# Mutating an antibody against Csm2

The target was Csm2, a bacterial type III-A CRISPR-associated protein: MITQVKLLRNVEDQLDDIVQLAEECIAKTNATQKEITGSQLRNLQNLAAATNSLRALENFIAYQMGRGNIPKEVGNQIMEDFQYLYKKAKEIANNEKADEQFERKLLIEMIQMYLGFLVRKFVAERKGEEK

The starting binder was an antibody Fv: VH: EVQLVESGGGLVQPGRSLRLSCAASGFYFSLVSMHWVRQAPGKGLEWVSGINFNGSDIDYADSVKGRFTISRDNAKNSLYLQMNSLRAEDTALYYCAKMTPFPRPGDDDGNYWGQGTLVTVSS VL: DIQMTQSPSSLSASVGDRVTITCRASQSNSKTFNWFQHKPGKAPKLLIYGASNLQSGVPSRFSGSGSGTDFTLTISSLQPEDFATYYCQQIPSYTLFTFGQGTKLEIK

A model of the two together, with the target as the first chain:
Amino acid sequence: MITQVKLLRNVEDQLDDIVQLAEECIAKTNATQKEITGSQLRNLQNLAAATNSLRALENFIAYQMGRGNIPKEVGNQIMEDFQYLYKKAKEIANNEKADEQFERKLLIEMIQMYLGFLVRKFVAERKGEEK
Amino acid sequence: EVQLVESGGGLVQPGRSLRLSCAASGFYFSLVSMHWVRQAPGKGLEWVSGINFNGSDIDYADSVKGRFTISRDNAKNSLYLQMNSLRAEDTALYYCAKMTPFPRPGDDDGNYWGQGTLVTVSS
Amino acid sequence: DIQMTQSPSSLSASVGDRVTITCRASQSNSKTFNWFQHKPGKAPKLLIYGASNLQSGVPSRFSGSGSGTDFTLTISSLQPEDFATYYCQQIPSYTLFTFGQGTKLEIK
């Protein structure tokens, strides 16, 4: 009945896993030691907040990789993490017997959370390394 | 449900060409890297080629460089391998594979293989 | 290309035995070093990732260790279903990976 409550509950249930996913992305790719800035990650986060289109995010990442603003390792890992979140959104929507609209909203919310954690981990780790 | 279905194998003479196809479903194809792996009769697994999510990054095994071309069509959820100048040593079962450098606990679909398509190169 | 050399090429063992398979890589990267099990007629199955992490659903009798260029897969007590070919694998990037030549584990 209350779709917003289901959405928020399911996002909350995934937060620990989403944090881990984002932190592992930074660690696996050695992102803080590559030619990328916190601003590029924030631009991706801002786009995710402004669109419901996974294709728009895919296009942006591909574009920035082609320009050298997102290193290959970082961009490829973010795309793999989006596939993981896509799989999770489909599983959750199926378990809730929810429609495609719920699935899409859930996916975008999880991507937004993931990118927020990604930015925060990147900035925190970058400053630690500068010491 | 992840599915990878290879096709296009067959019997060909040395020096000829074949094009393998792999139809993918059950995952968002344009987000992941894809690979071809082969197994010659009585031999081990040999990686052949890999391509990232949009085709901007591609690698080949030394044994096939200059003869094989990997490609993808994300609109059709399809992976391809164009095999030119085929040799007897290219005889193998060719697998299409979805693979990631960093598998996750509980992600059973993070490493998935088709059933393969047989290529036989013989006079 | 990265070269991967497994030892031994084949091994005969009995149910209950402890088995050790080694792999030497031409380049060091334990973060992308994996072990696979492959049985005829089935897809290869991931056992160990990142040199030492057990994949979900894989029995705890399997373990991995190693660093630098030398890596080891251990099966602490063989079961009948463990007779298969085992491959080490290195994935230096999203578009490139290499298998070792394989180790065939047979019943004695």

The site lay on Csm2's helices and mixed nonpolar residues, including Leu54, Met79 and Phe82, with charged ones such as Lys72, Glu80 and Lys87. Antibody residues are labelled heavy or light and numbered sequentially along each chain; unlabelled residues belong to Csm2. Every structure and outcome here was computed by a model, and none was measured.

## Heavy Tyr28Val and Phe53Leu

We begin with two aromatics. Heavy Tyr28 rested against Leu54 and Tyr86, and heavy Phe53 against Ala62, Met65 and Met79. Shrinking both was predicted to be very harmful. The antibody had no reliable placement, perhaps through lost packing, and the starting design remained the current lead.

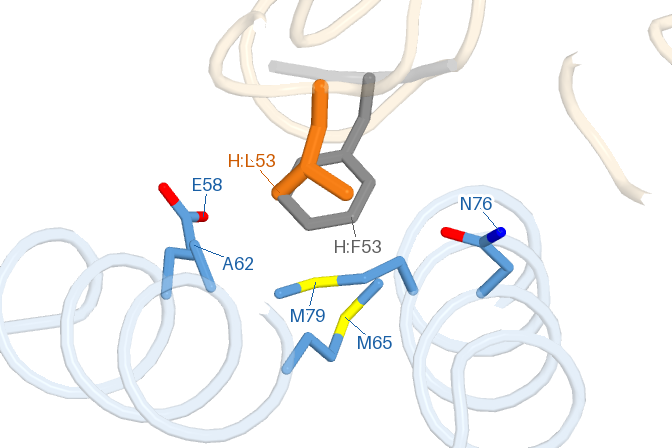
Heavy Phe53Leu near Ala62, Met65 and Met79, with the old side chain gray, the new one orange and target residues blue. Throughout, dashed lines are the polar contacts of just the one model drawn; some don't hold up in repeat predictions, and the text doesn't count them.

## Heavy Leu31Glu

Heavy Leu31, in CDR-H1, sat among Met79, Phe82 and Gln83. With glutamate there, the modelled interaction got far weaker. No dependable pose emerged, probably because burying a charge in this largely nonpolar pocket is costly.

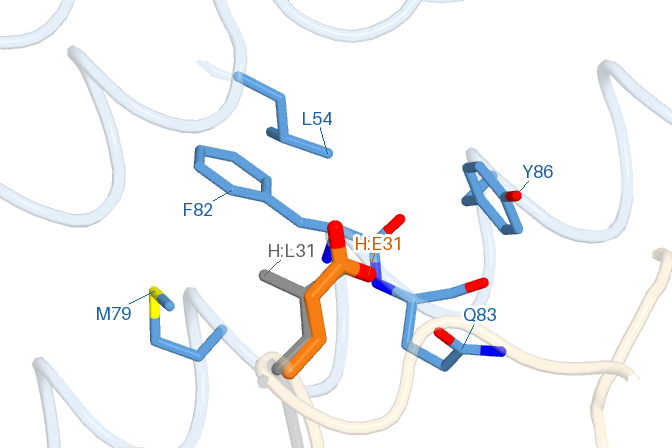
Heavy Leu31Glu overlaid on the earlier pose, near Met79, Phe82 and Gln83.

## Heavy Ser30Ala and Phe53Tyr

Heavy Ser30 hydrogen-bonded to Glu58, while heavy Phe53 covered Ala62 and both methionines. This variant was inferior by the score. The tyrosine bonded to Ala62's backbone and kept the methionines, but the alanine only grazed Glu58 and Met79. The lost serine bond may have outweighed the gains.

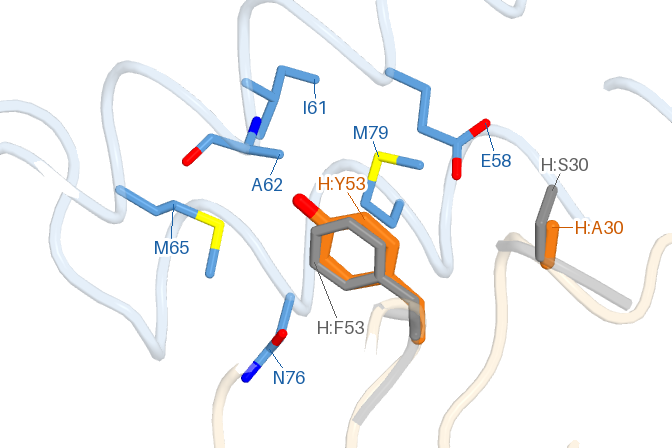
Heavy Ser30Ala and Phe53Tyr near Glu58, Ala62, Met65 and Met79.

## Heavy Tyr28Leu

Besides touching Leu54 and Tyr86, heavy Tyr28 made a backbone hydrogen bond to Gln83. Leucine was predicted to be helpful, and this variant became the current lead. It kept Tyr86 and the backbone bond but gave up Leu54, so the contacts did not explain the gain.

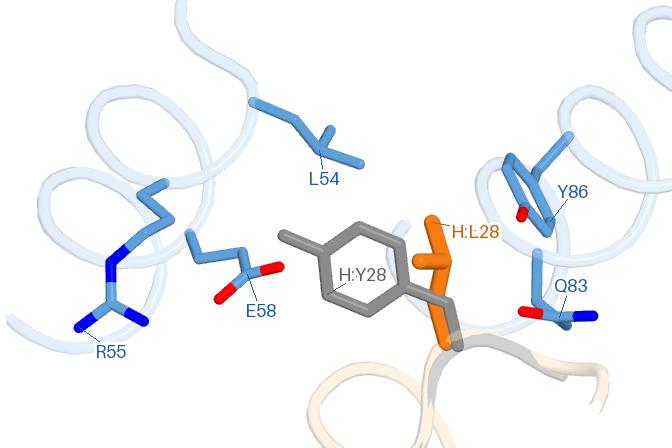
Heavy Tyr28Leu near Leu54, Gln83 and Tyr86.

## Heavy Leu28Tyr and Phe53Gln

Here heavy Leu28, beside Tyr86, reverted to tyrosine, and heavy Phe53, on Ala62 and the methionines, became glutamine. The pair was predicted to be harmless but no better, so the lead stayed. The tyrosine regained Leu54 and bonded to Glu58. The glutamine lay against Met79 and bonded to Asn76's backbone, while heavy Asn54 covered Ala62. These contacts may have compensated for the missing ring.

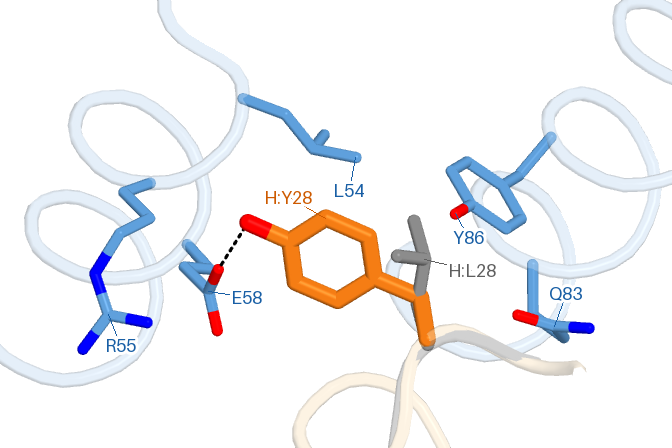
Heavy Leu28Tyr near Leu54, Glu58 and Tyr86.

## Heavy Leu31Ile and Asp57Glu

In the current lead, heavy Leu31 touched Glu58, Met79, Phe82 and Gln83, and heavy Asp57 formed a salt bridge with Lys72. These conservative mutations weakened the modelled interaction. Yet the isoleucine kept the same neighbours, and the glutamate kept the bridge and added a bond to Asn76. The contacts offered no explanation.

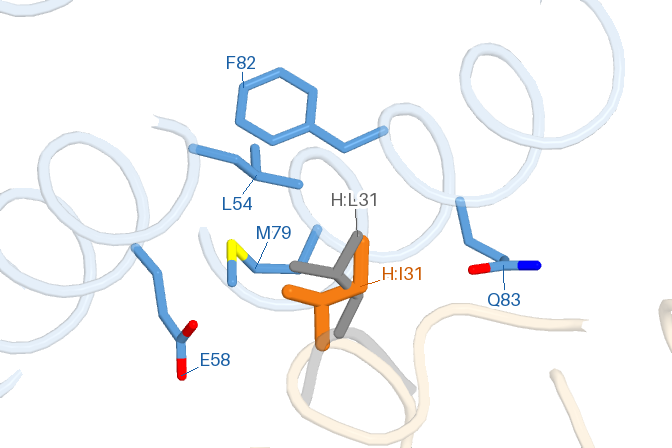
Heavy Leu31Ile near Glu58, Met79, Phe82 and Gln83.

## Heavy Phe53Val and light Tyr94Arg

Light Tyr94, in CDR-L3, lay along Glu73, Asn76 and Gln77, hydrogen-bonding to the last. It changed together with heavy Phe53, the ring on the methionines. The result was far inferior by the score. No trustworthy complex was predicted, and losing either ring could have been responsible.

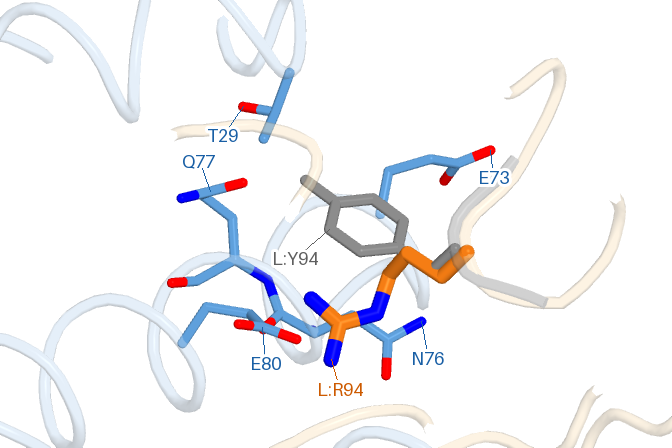
Light Tyr94Arg overlaid on the earlier pose, near Glu73, Asn76 and Gln77.

## Heavy Phe53Tyr and Arg104Ala

Heavy Arg104, in CDR-H3, packed against Leu21 and Tyr84 and paired with Asp81, although it sat near the like-charged Lys28. Heavy Phe53 still covered Ala62 and the methionines. The modelled interaction became much weaker. The alanine retained only Tyr84, the tyrosine lost Met65, and heavy Ser30 and Leu31 shed contacts. New contacts nearby apparently could not offset these losses.

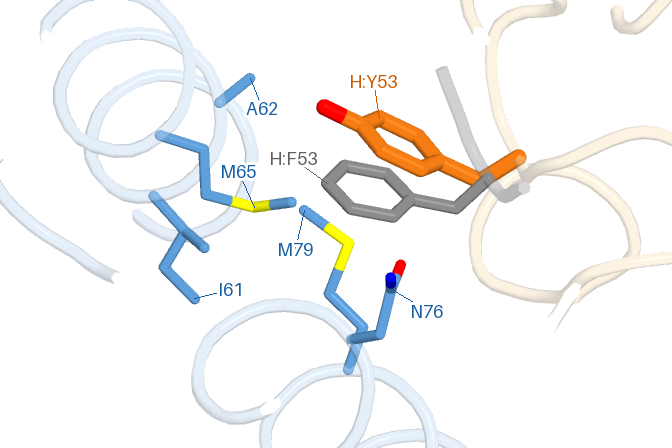
Heavy Phe53Tyr near Ala62, Met65 and Met79.

## Heavy Phe53Asp and Asp109Asn

This variant put a charge at heavy Phe53, beside the methionines, and neutralized heavy Asp109, a salt-bridge partner of Lys87. It was predicted to be severely harmful. The binding mode became uncertain. A carboxylate on a nonpolar patch was a plausible cause, though the mutations were not separated.

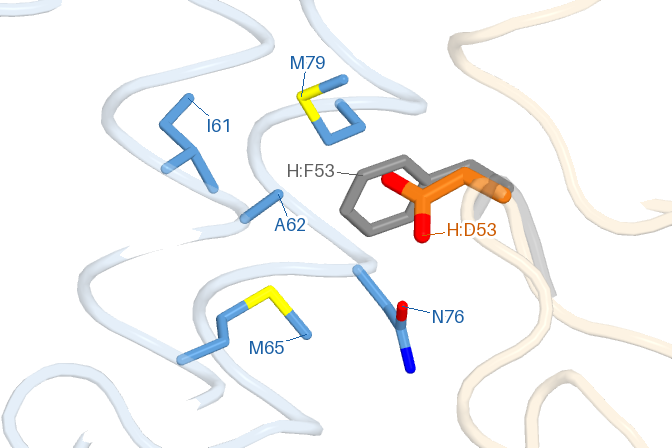
Heavy Phe53Asp overlaid on the earlier pose, near Ala62, Met65 and Met79.

## Heavy Arg104Tyr and light Tyr94Phe

Heavy Arg104 touched Leu21, Tyr84 and Asp81, and light Tyr94 bonded to Gln77. With both replaced, the modelled interaction got stronger, giving a new lead. Heavy Tyr104 kept the packing and hydrogen-bonded to Gln77, Asp81 and the backbone of Glu80 and Asp81. Light Phe94 lay against Asn76, Gln77 and Glu80. Removing a positive charge near Lys28 may have helped, but neither mutation could be credited alone.

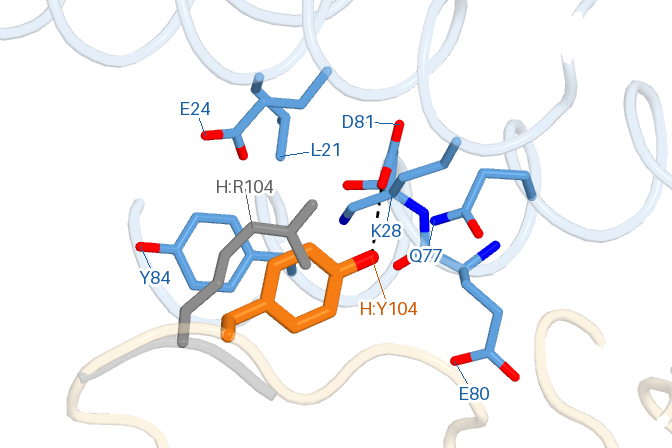
Heavy Arg104Tyr near Leu21, Lys28, Asp81 and Tyr84.

## Heavy Leu31Phe and Asp109Asn

Heavy Leu31 occupied the pocket at Met79 and Phe82, and heavy Asp109 paired with Lys87. This variant was superior by the score and took over as the current lead. The phenylalanine reached Leu54 as well as Glu58, Met79 and Phe82, while the asparagine made no lasting contact. Elsewhere, heavy Lys98 gained a salt bridge with Glu80. Fuller packing may have paid for the lost Lys87 bridge.

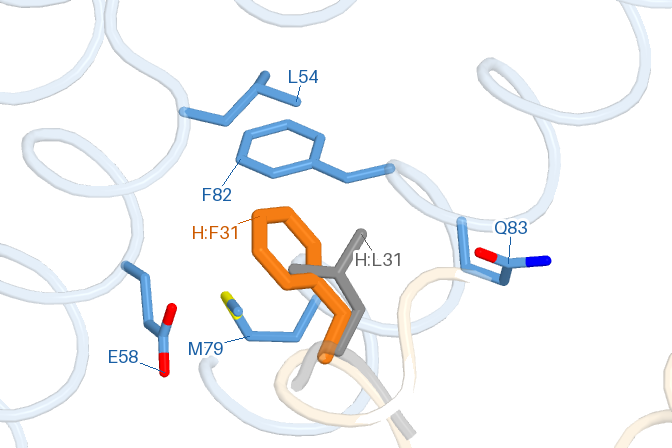
Heavy Leu31Phe near Leu54, Glu58, Met79 and Phe82.

## Heavy Phe31Leu and Asn52Gly

Heavy Phe31 spanned the pocket from Leu54 to Phe82, and heavy Asn52, in CDR-H2, hydrogen-bonded to Asn76. Replacing both was predicted to be very harmful. The model could not settle on a pose. Leucine had served in earlier leads, so suspicion fell on the glycine, which removed that bond and may have loosened the loop.

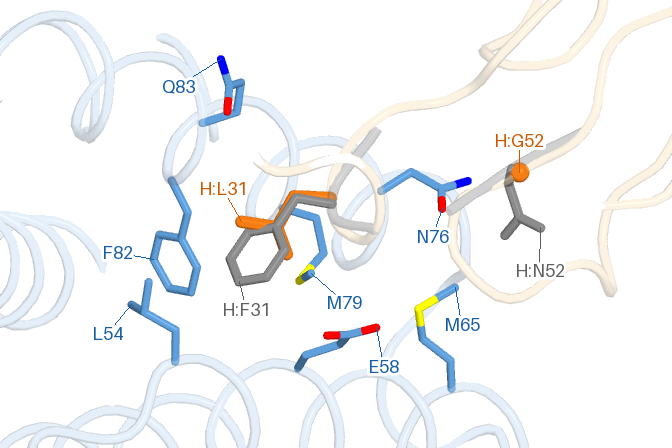
Heavy Phe31Leu and Asn52Gly overlaid on the earlier pose, near Leu54, Asn76 and Met79.

## Light Lys31Ile

Light Lys31, in CDR-L1, only brushed Ala27. Isoleucine made the modelled interaction far weaker. No convincing pose remained, which so slight a contact could not explain.

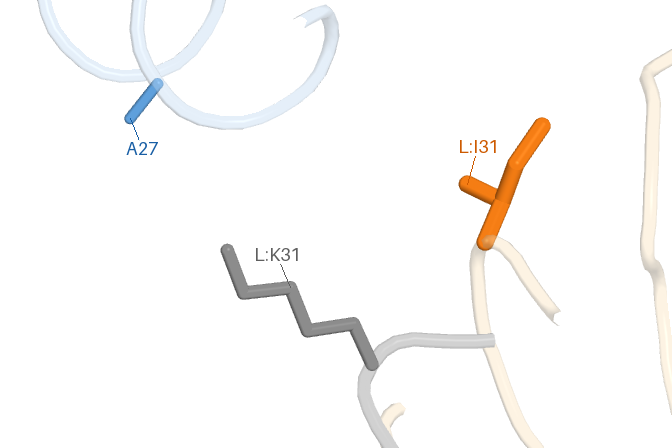
Light Lys31Ile overlaid on the earlier pose, near Ala27.

## Heavy Phe53Leu and Gly110Ala

Heavy Phe53 now touched Glu58 as well as Ala62 and the methionines, whereas heavy Gly110 had no regular partner on Csm2. The variant was far inferior by the score. Its placement was unreliable; leucine may have fitted the patch poorly, or alanine may have strained CDR-H3.

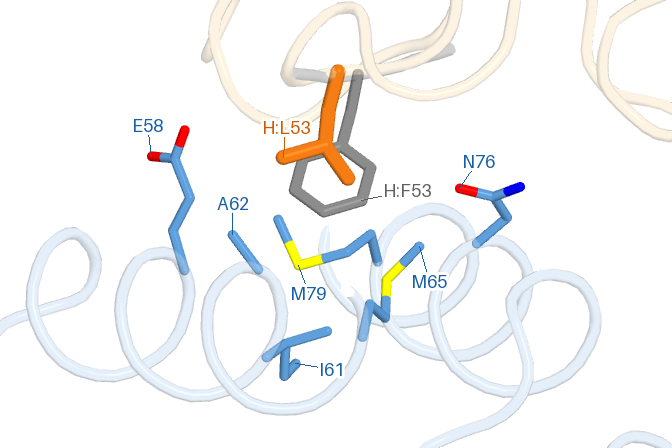
Heavy Phe53Leu overlaid on the earlier pose, near Ala62, Met65 and Met79.

## Heavy Asp57Gln and light Phe94Ser

Heavy Asp57 paired with Lys72, and light Phe94 covered Asn76, Gln77 and Glu80. Together these mutations were predicted to be strongly harmful. Both new residues bonded to Asn76, but the salt bridge disappeared and the serine reached neither Gln77 nor Glu80. Small polar contacts were probably a poor exchange.

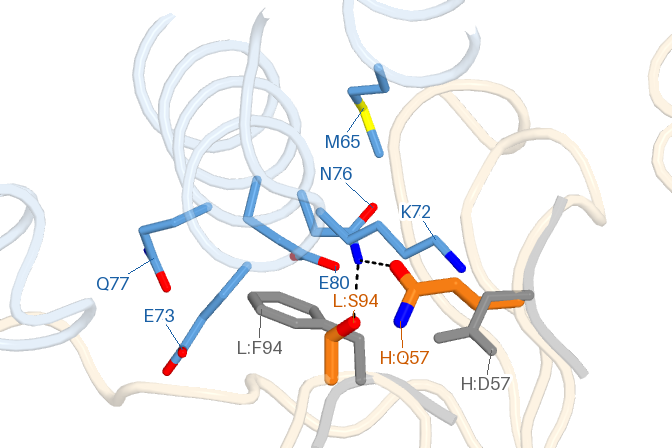
Heavy Asp57Gln and light Phe94Ser near Lys72, Asn76, Gln77 and Glu80.

## The resulting antibody

The best design carried heavy Tyr28Leu, Leu31Phe, Arg104Tyr and Asp109Asn, plus light Tyr94Phe. It was far superior to the start by the score, with a confidently modelled interface.

Its sequence was: VH: EVQLVESGGGLVQPGRSLRLSCAASGFLFSFVSMHWVRQAPGKGLEWVSGINFNGSDIDYADSVKGRFTISRDNAKNSLYLQMNSLRAEDTALYYCAKMTPFPYPGDDNGNYWGQGTLVTVSS VL: DIQMTQSPSSLSASVGDRVTITCRASQSNSKTFNWFQHKPGKAPKLLIYGASNLQSGVPSRFSGSGSGTDFTLTISSLQPEDFATYYCQQIPSFTLFTFGQGTKLEIK

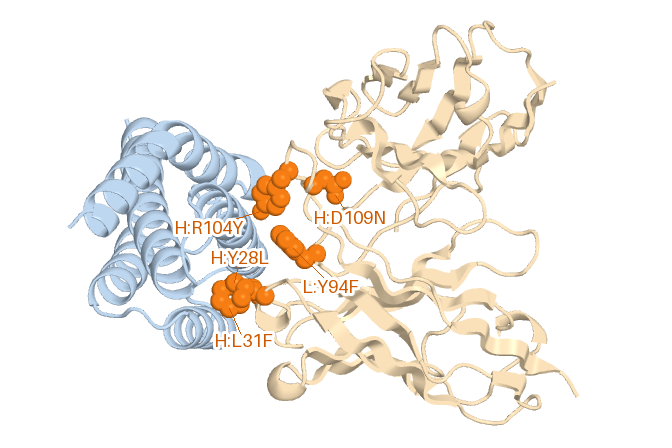
The whole complex, with Csm2 pale blue, the antibody pale orange and side chains differing from the start as orange spheres.

## What Csm2 wanted from a binder

The predictions favored a large nonpolar side chain at heavy 31, against Leu54, Met79 and Phe82, with leucine at heavy 28 beside Tyr86. Phenylalanine suited heavy 53 on the methionines, although glutamine was tolerated in one pairing. The best design also placed rings at heavy 104, where tyrosine combined packing with hydrogen bonds, and at light 94.

Around this packing, it kept heavy Asn52 bonded to Asn76 and three salt bridges: heavy Asp57 to Lys72, heavy Lys98 to Glu80 and heavy Asp108 to Lys87.

The clearest things to avoid were glutamate at heavy 31 and isoleucine at light 31, each predicted to be very harmful alone. On paired evidence only, the predictions also disfavored leucine, valine or aspartate at heavy 53, glycine at heavy 52, alanine at heavy 104, and serine or arginine at light 94.